Designing a minibinder for ribosomal protein L29

A surface that mixes exposed hydrophobic side chains with many arginines and lysines poses a chemical problem: a binder has to cover the nonpolar groups while leaving the charges paired or in water. The site on 50S ribosomal protein L29 from Aquificaceae was such a surface, formed by two helices and the loop between them.

Target sequence: MIDKSELGEEVLREIAGVGGSYGVKIELCLQELERLRRAIAYLRSRILRSRKFPAFSIRLCVRLRKRFYQVRERAREQRRYLIIYREALGLVKHTEVFEIYNIESYDPV

Starting binder, 63 residues: SEVEEWMAGAKKLYEELIEEGELTKQEYLNLVLSIIDAAKKNGIFSKEVADELKKRVRELVAQ

Predicted starting complex, target first:
């Protein structure tokens, strides 16, 4: 009976560390998505004000949009790993994971 | 003309993007049509110029 709190605490710290690692990776992806979204919006505004065909800005915009989708997919992969990890620990409801890491709300303009 | 110069740039970029595999034809079309629509809304192109550009971009992609 005694000391299971110390062993349990050590196990919980280890578990939280692994889960936190996935969370950090997802958050880094979301930060990159926000930076990319802002850059794409800036380029779009320049494209829309150009009378001449703005080839460079369009090409860069295309390139950044591809990067955006790659990063969003990486975020989804990390979220899947977090869910698998949680299920291995016996957690079966993941509503909060999707609410906290709402990757689907990020969309390039 | 303004339309011809714009379309020359659009055609060159289309060929480059398709060759590189960066976009599908449909993705290019959707992107460029949205640019023309926004430029019209912002007063950059008249309705007549925007309609002509859209027509030519659709023809370019349909080839």
């Amino acid at each position: 009976m005694i000391d299971k709190s110390e062993l349990g605490e050590e196990v919980l710290r280890e578990i939280a560390g692994v889960g936190g690692s996935y969370g950090v990776k997802i958050e880094l992806c979301l930060q990159e998505l926000e930076r990319l979204r802002r850059a794409i919006a800036y380029l779009r505004s320049r494209i829309l004000r150009s009378r001449k065909f703005p080839a460079f800005s369009i090409r860069l915009c295309v390139r950044l949009r591809k990067r955006f989708y790659q990063v969003r997919e990486r975020a989804r992969e990390q979220r899947r790993y977090l869910i698998i990890y949680r299920e291995a620990l016996g957690l079966v409801k993941h509503t909060e994971v999707f609410e906290i890491y709402n990757i689907e709300s990020y969309d390039p303009v | 003309s303004e339309v011809e110069e714009w379309m020359a740039g659009a055609k060159k970029l289309y060929e480059e993007l398709i060759e590189e595999g960066e976009l599908t034809k449909q993705e290019y079309l959707n992107l460029v049509l949205s640019i023309i629509d926004a430029a019209k809304k912002n007063g950059i192109f008249s309705k007549e110029v925007a309609d002509e550009l859209k027509k030519r971009v659709r023809e370019l992609v349909a080839q």

All structures and effects on binding were computed by a predictive model, and none was measured. Each variant was made from the best binder so far, called the working design, and compared with it.

1. Binder Glu22 was changed to Asn and Ile35 to Leu, both in helix 2. Glu22 had grazed target Val62, Arg63 and Lys66, while Ile35 had rested against target Ile47 and Ile58. With these edits, we saw far looser predicted binding. No reliable pose emerged, so neither edit could be singled out.

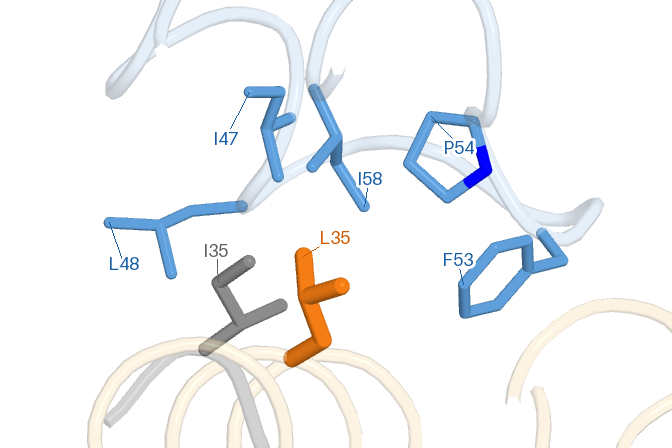
Ile35 to Leu near target Ile47 and Ile58, with the old side chain gray, the new one orange and target residues blue. Dashes in these pictures mark polar contacts in a single prediction; a bond that most other predictions lack is treated as absent in the text.

2. Leu13 in binder helix 1 became Tyr, and loop residue Ile44 became Gln. Leu13 had touched target Phe53 and Ile58; Ile44 had touched target Arg49 and Arg51, with a backbone hydrogen bond to the latter. The variant's modelled grip was far looser than before. It had no dependable pose, perhaps because two nonpolar contacts were disturbed at once.

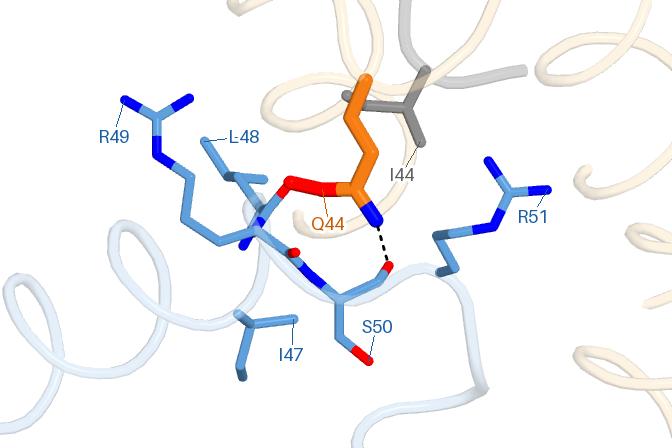
Ile44 to Gln near target Arg49, Ser50 and Arg51.

3. Gly9 to Val in helix 1 came with Ala38 to Phe in helix 2. The glycine had brushed target Phe53, and the alanine had sat against target Leu48. For this pair, predicted binding got much worse. The binder could not be placed reliably, and either larger side chain may have crowded the interface.

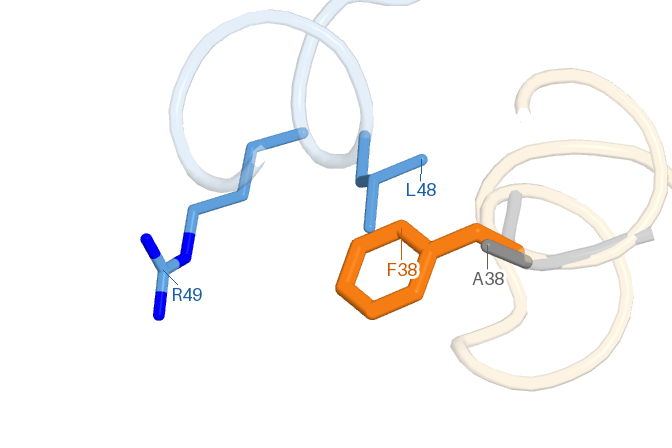
Ala38 to Phe near target Leu48 and Arg49, with the variant laid onto the earlier design's pose.

4. Binder Ala38, against target Leu48, was changed to Tyr alone. Incorporating this edit reduced predicted affinity. The pose was again uncertain, but both variants with a ring here had lost ground, suggesting room for only a small side chain.

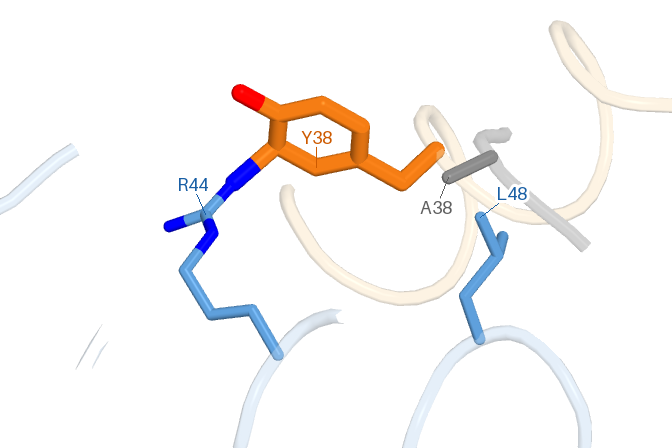
Ala38 to Tyr near target Arg44 and Leu48.

5. Binder Glu22, lightly touching target Val62, Arg63 and Lys66, became Met. Of the working design and this variant, neither was the better predicted binder. Methionine lay more fully against all three residues, but that gain may have been offset by losing a negative charge beside a basic surface.

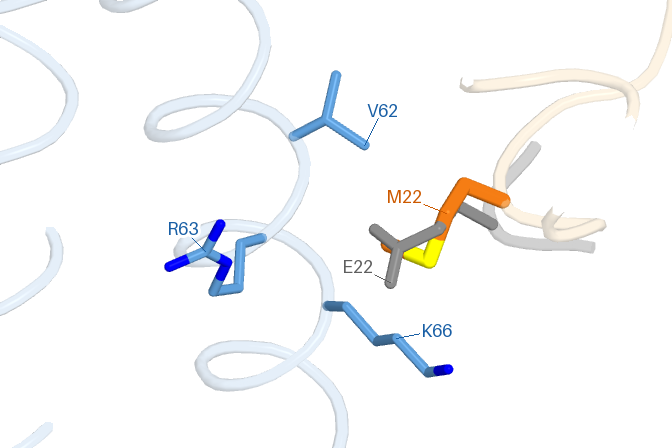
Glu22 to Met near target Val62, Arg63 and Lys66.

6. Leu17 to Val shortened a helix 1 side chain that had skimmed target Arg59 and Val62. Computed affinity stood about level with that of the working design. Valine kept only a faint contact with Arg59, so the lost touch on Val62 had probably contributed little.

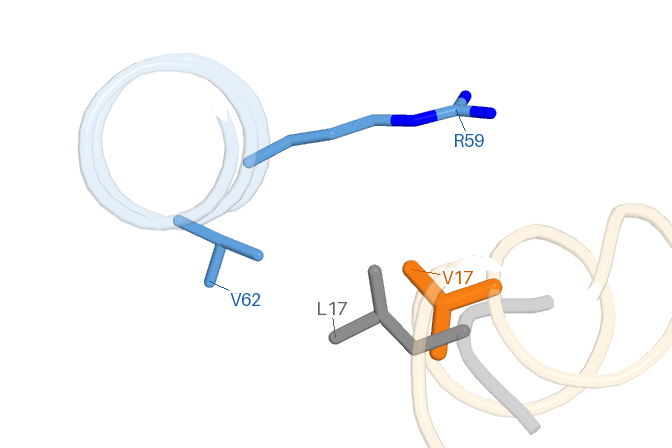
Leu17 to Val near target Arg59 and Val62.

7. Trp6 in binder helix 1, which lay against Lys52 and Phe53 of the target loop, became Lys. When this edit was introduced, the prediction showed far looser binding. No trustworthy pose remained. The likely causes were the loss of aromatic packing and a new positive charge facing an already positive loop.

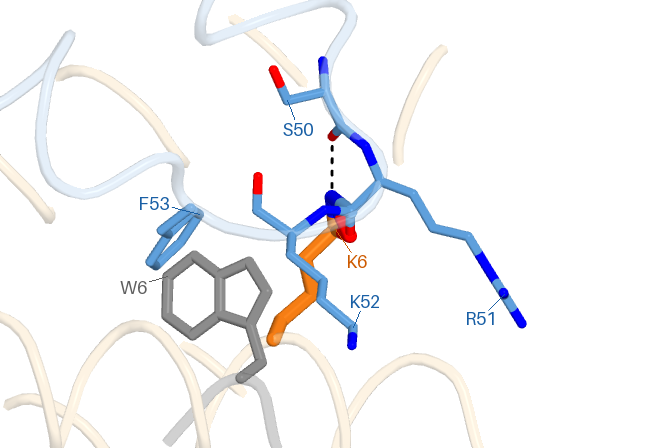
Trp6 to Lys near target Arg51, Lys52 and Phe53.

8. Ala39 in binder helix 2, just touching target Leu48, became Glu. This variant's predicted hold on the target was looser than before. Its placement was uncertain, though a carboxylate might have been repelled by nearby backbone carbonyl oxygens of the target. The starting sequence remained the working design.

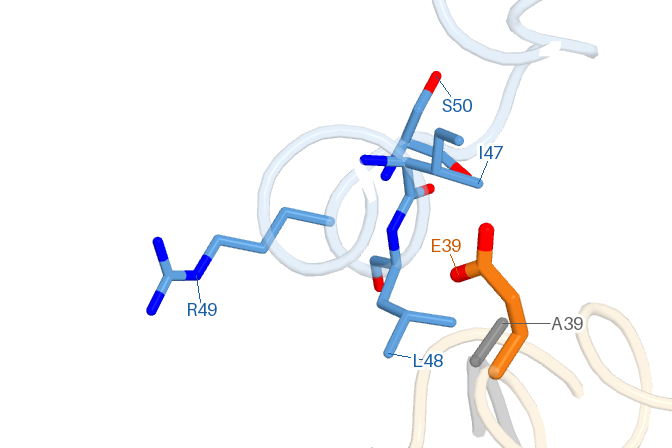
Ala39 to Glu near target Ile47, Leu48 and Ser50.

9. Trp6 to Tyr was combined with Ala39 to Lys. The tryptophan had covered target Lys52 and Phe53, and the alanine had grazed target Leu48. Here predicted binding got much better, and both edits entered the working design. Tyr6 lay against target Arg51, Lys52 and Phe53, while Lys39 leaned on target Leu48 and hydrogen-bonded to the backbone of target Ile47, Ser50 and Lys52. Binder Val32 also reached target Phe53, and binder Phe45 reached target Arg51. Lysine plausibly suited the carbonyls exposed where the target helix ended, and tyrosine preserved an aromatic face, but their contributions were not separated.

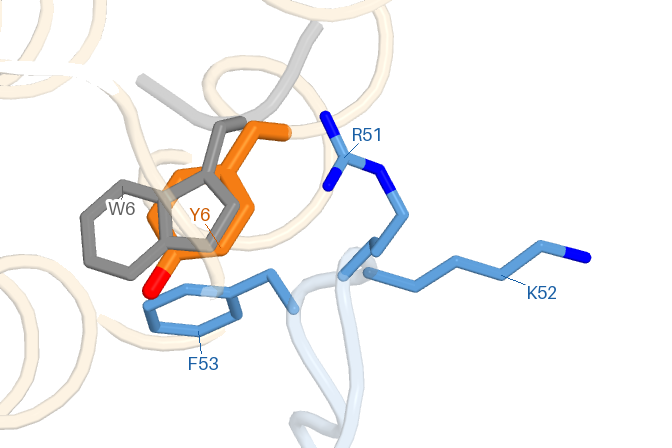
Trp6 to Tyr near target Arg51, Lys52 and Phe53.

10. In binder helix 2, Ile35 and Asn42 both became Phe. Ile35 had contacted target Ile47 and Ile58, and Asn42 had hydrogen-bonded to the backbone of target Leu48. Incorporating the pair reduced expected affinity. Phe35 kept its partners and added target Arg44, but Phe42 only brushed Leu48. Binder Lys39 lost its bond to target Lys52, and binder Glu22 its salt bridge to target Arg59. The lost polar contacts probably outweighed the added packing.

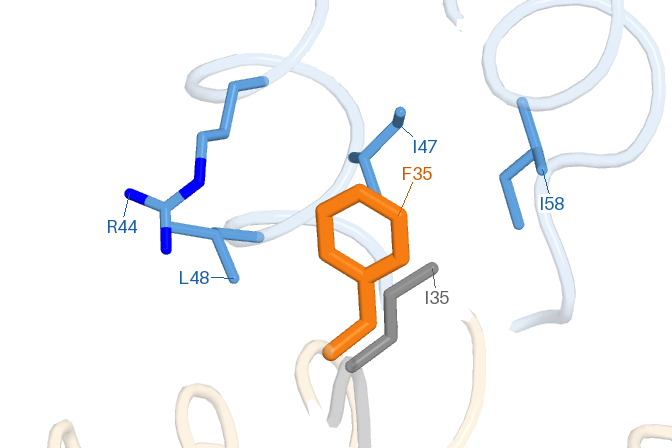
Ile35 to Phe near target Arg44, Ile47 and Ile58.

11. Glu2 to Lys and Leu13 to Tyr were made in helix 1. Glu2 had formed a salt bridge with target Arg51, and Leu13 had touched target Phe53, Ala55, Ile58 and Arg59. Of the two designs, the better predicted binder was the working design. Tyr13 kept the same neighbours, but Lys2 put a like charge beside Arg51. Binder Ile44 lost its hold on that arginine, and binder Lys39 its bond to target Lys52. Repulsion may have unsettled the loop contacts, although the bulkier tyrosine could also have contributed.

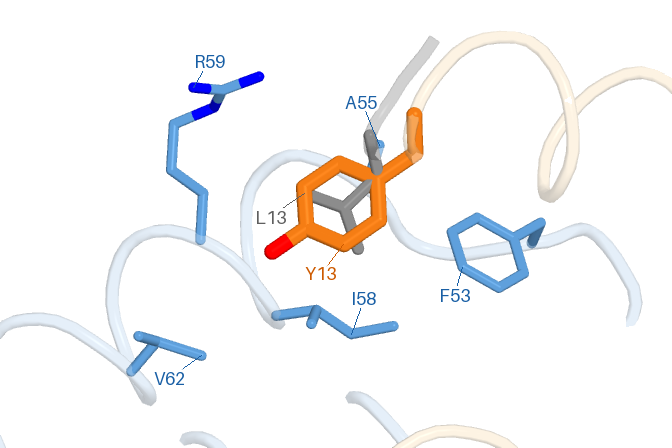
Leu13 to Tyr near target Phe53, Ala55, Ile58 and Arg59.

12. Ala10 in binder helix 1, resting on target Phe53, became Leu. Predicted affinity stood roughly level with that of the working design. Leu10 kept the contact, and binder Tyr6 gained a hydrogen bond to target Arg51. Binder Ile35 and Ile36 met Phe53 as binder Leu13 and Val32 left it, apparently an even exchange.

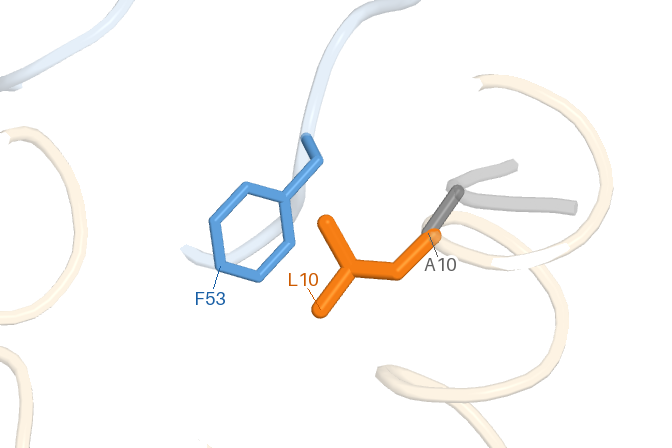
Ala10 to Leu near target Phe53.

13. Val49 in binder helix 3, which had no lasting target contact, became Thr. With this edit, we saw steady predicted binding. Threonine also stayed off the interface, which probably explained why a polar group of similar size mattered little.

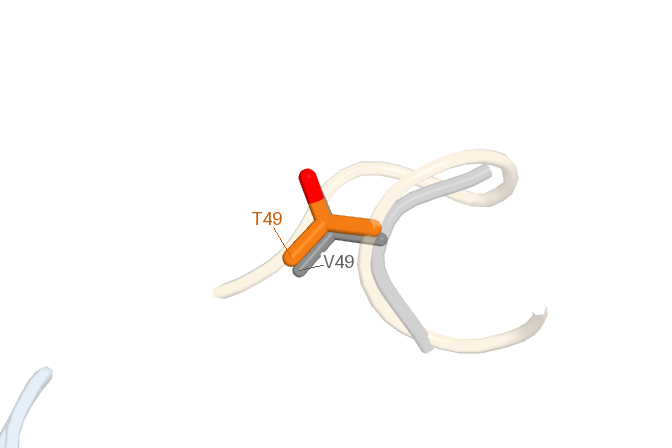
Val49 to Thr, with no target residue close enough to be drawn.

14. Glu27 in binder helix 2, also without a lasting target contact, became Ile. The variant's modelled grip was tighter than before, and it became the working design. Ile27 nestled against target Val62, Arg65, Lys66 and Tyr69, probably because the long aliphatic stems of arginine and lysine helped form a hydrophobic patch. Binder Leu17 gained contact with target Val62, binder Tyr28 with target Phe53, and binder Thr24 hydrogen-bonded to target Lys66. In exchange, binder Leu23 left Val62, and binder Glu22 lost salt bridges to target Arg59 and Arg63.

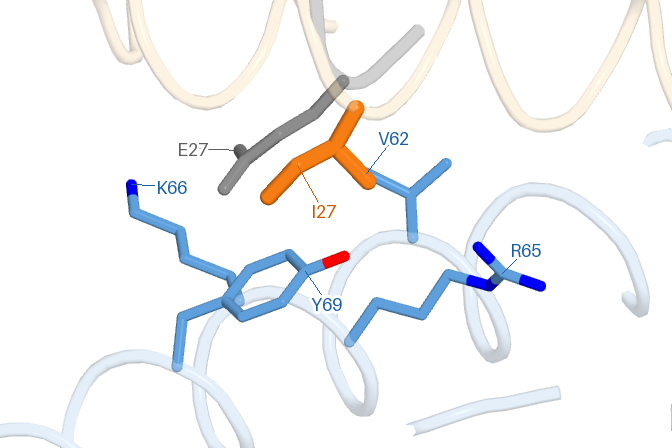
Glu27 to Ile near target Val62, Arg65, Lys66 and Tyr69, with the old binder laid onto the new pose.

15. Binder Ile27, on that patch, was returned to Glu, and Leu31 in the same helix, against target Cys61, Val62 and Arg65, became Phe. For this pair, computed binding got worse. Glu27 found no steady partner, and the contacts just gained by binder Leu17, Thr24 and Tyr28 disappeared. Phe31 met target Ile58, Cys61 and Val62. The reversal alone could have explained the decline, leaving phenylalanine's effect unclear.

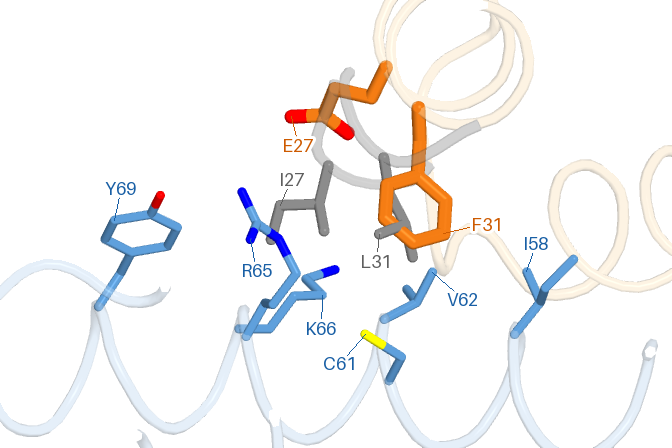
Leu31 to Phe and Ile27 to Glu near target Cys61, Val62, Arg65 and Tyr69.

16. Binder loop residue Phe45, lying against target Arg51, became Leu. Incorporating the edit left predicted affinity essentially unaltered. Leucine only grazed the arginine, suggesting that the ring's contact was dispensable.

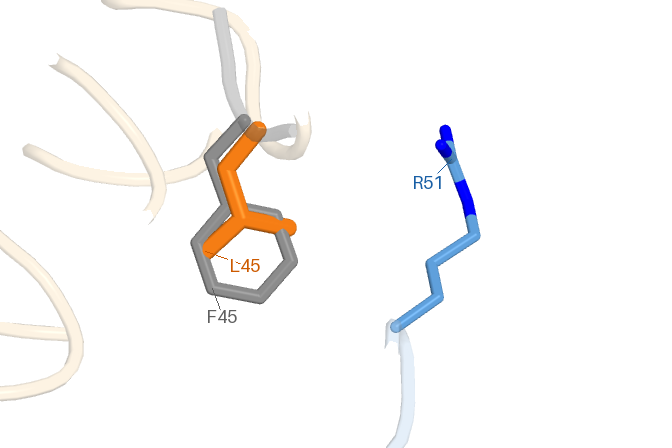
Phe45 to Leu near target Arg51.

17. Binder Leu17, now resting on target Val62, became Trp. Of the two, the working design was by far the better predicted binder. Trp17 spread over target Ile58, Arg59 and Val62, but binder Ile27 lost target Val62 and Arg65, and binder Thr24 lost its bond to target Lys66. The large ring probably pushed helix 2 off its patch, a cost that new salt bridges elsewhere did not repay.

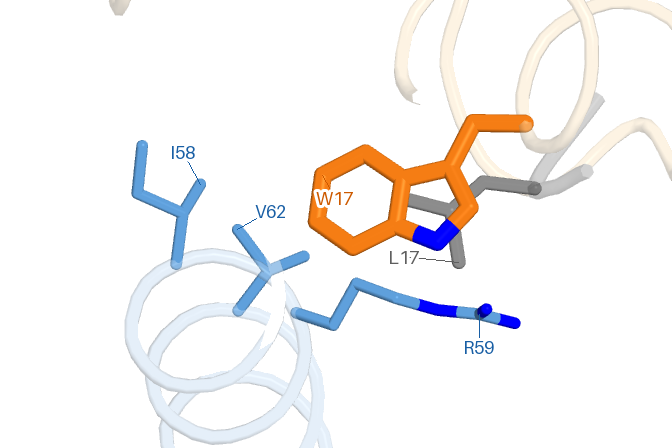
Leu17 to Trp near target Ile58, Arg59 and Val62.

18. Glu16 in binder helix 1, salt-bridged to target Arg59, became Asp. Expected affinity stood about level with that of the working design. The bridge survived, so side-chain length seemed to matter little while the charge was kept.

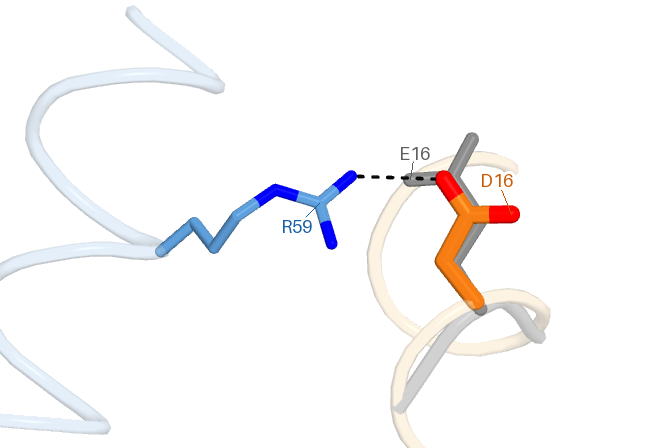
Glu16 to Asp near target Arg59.

19. Binder Leu13, against target Phe53, Ile58 and Arg59, became Trp. Introducing this edit gave far looser predicted binding. Trp13 kept those partners and added target Ala55, but binder Leu17 and Ile27 both left target Val62, and binder Thr24 lost its bond to target Lys66. Excess bulk probably shifted the binder, consistent with the declines in both variants carrying Tyr13.

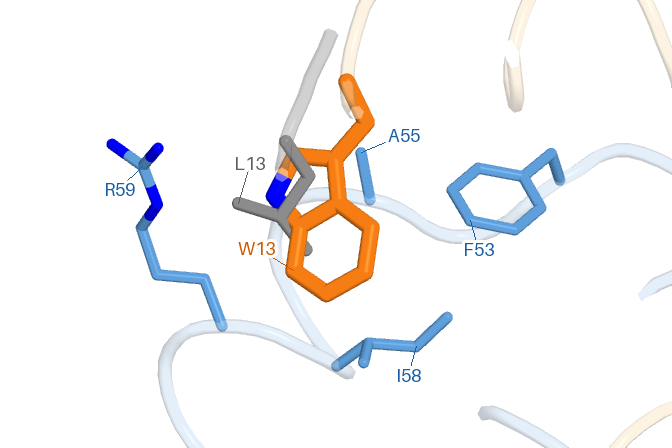
Leu13 to Trp near target Phe53, Ala55, Ile58 and Arg59.

The best design overall was variant 14, which carried Trp6 to Tyr, Glu27 to Ile and Ala39 to Lys. It had a confidently modelled interface and was predicted to bind far better than the start.

Final sequence: SEVEEYMAGAKKLYEELIEEGELTKQIYLNLVLSIIDAKKKNGIFSKEVADELKKRVRELVAQ

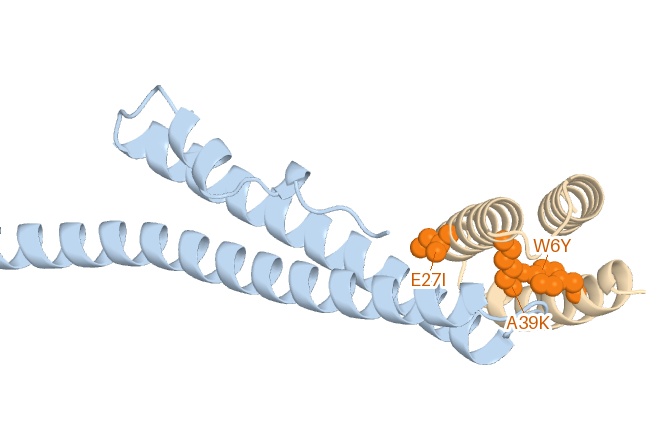
The whole final complex, with the target pale blue, the binder pale orange and the side chains that differ from the start as orange spheres.

At the target loop, the predictions favored an aromatic residue at binder position 6, covering target Arg51 to Phe53, together with Lys39 donating hydrogen bonds to the target backbone. Binder Glu2 and Ile44 held target Arg51. Along the target helices, they favored medium-sized aliphatic side chains: binder Leu13 and Ile35 around target Ile58, and binder Leu17, Ile27 and Leu31 around target Val62. Of these, Ile27 had a benefit shown by a single edit. Either acid served at binder position 16 opposite target Arg59, and binder positions 10, 45 and 49 tolerated the edits tried.

The predictions disfavored large rings at binder positions 13, 17 and 38, lysine at 6 and glutamate at 39. Lysine at 2 and the loss of Asn42 were also suspect, though tested only in pairs. Overall, they favored side chains that filled an open patch or met a polar partner without displacing the contacts that already carried the interface.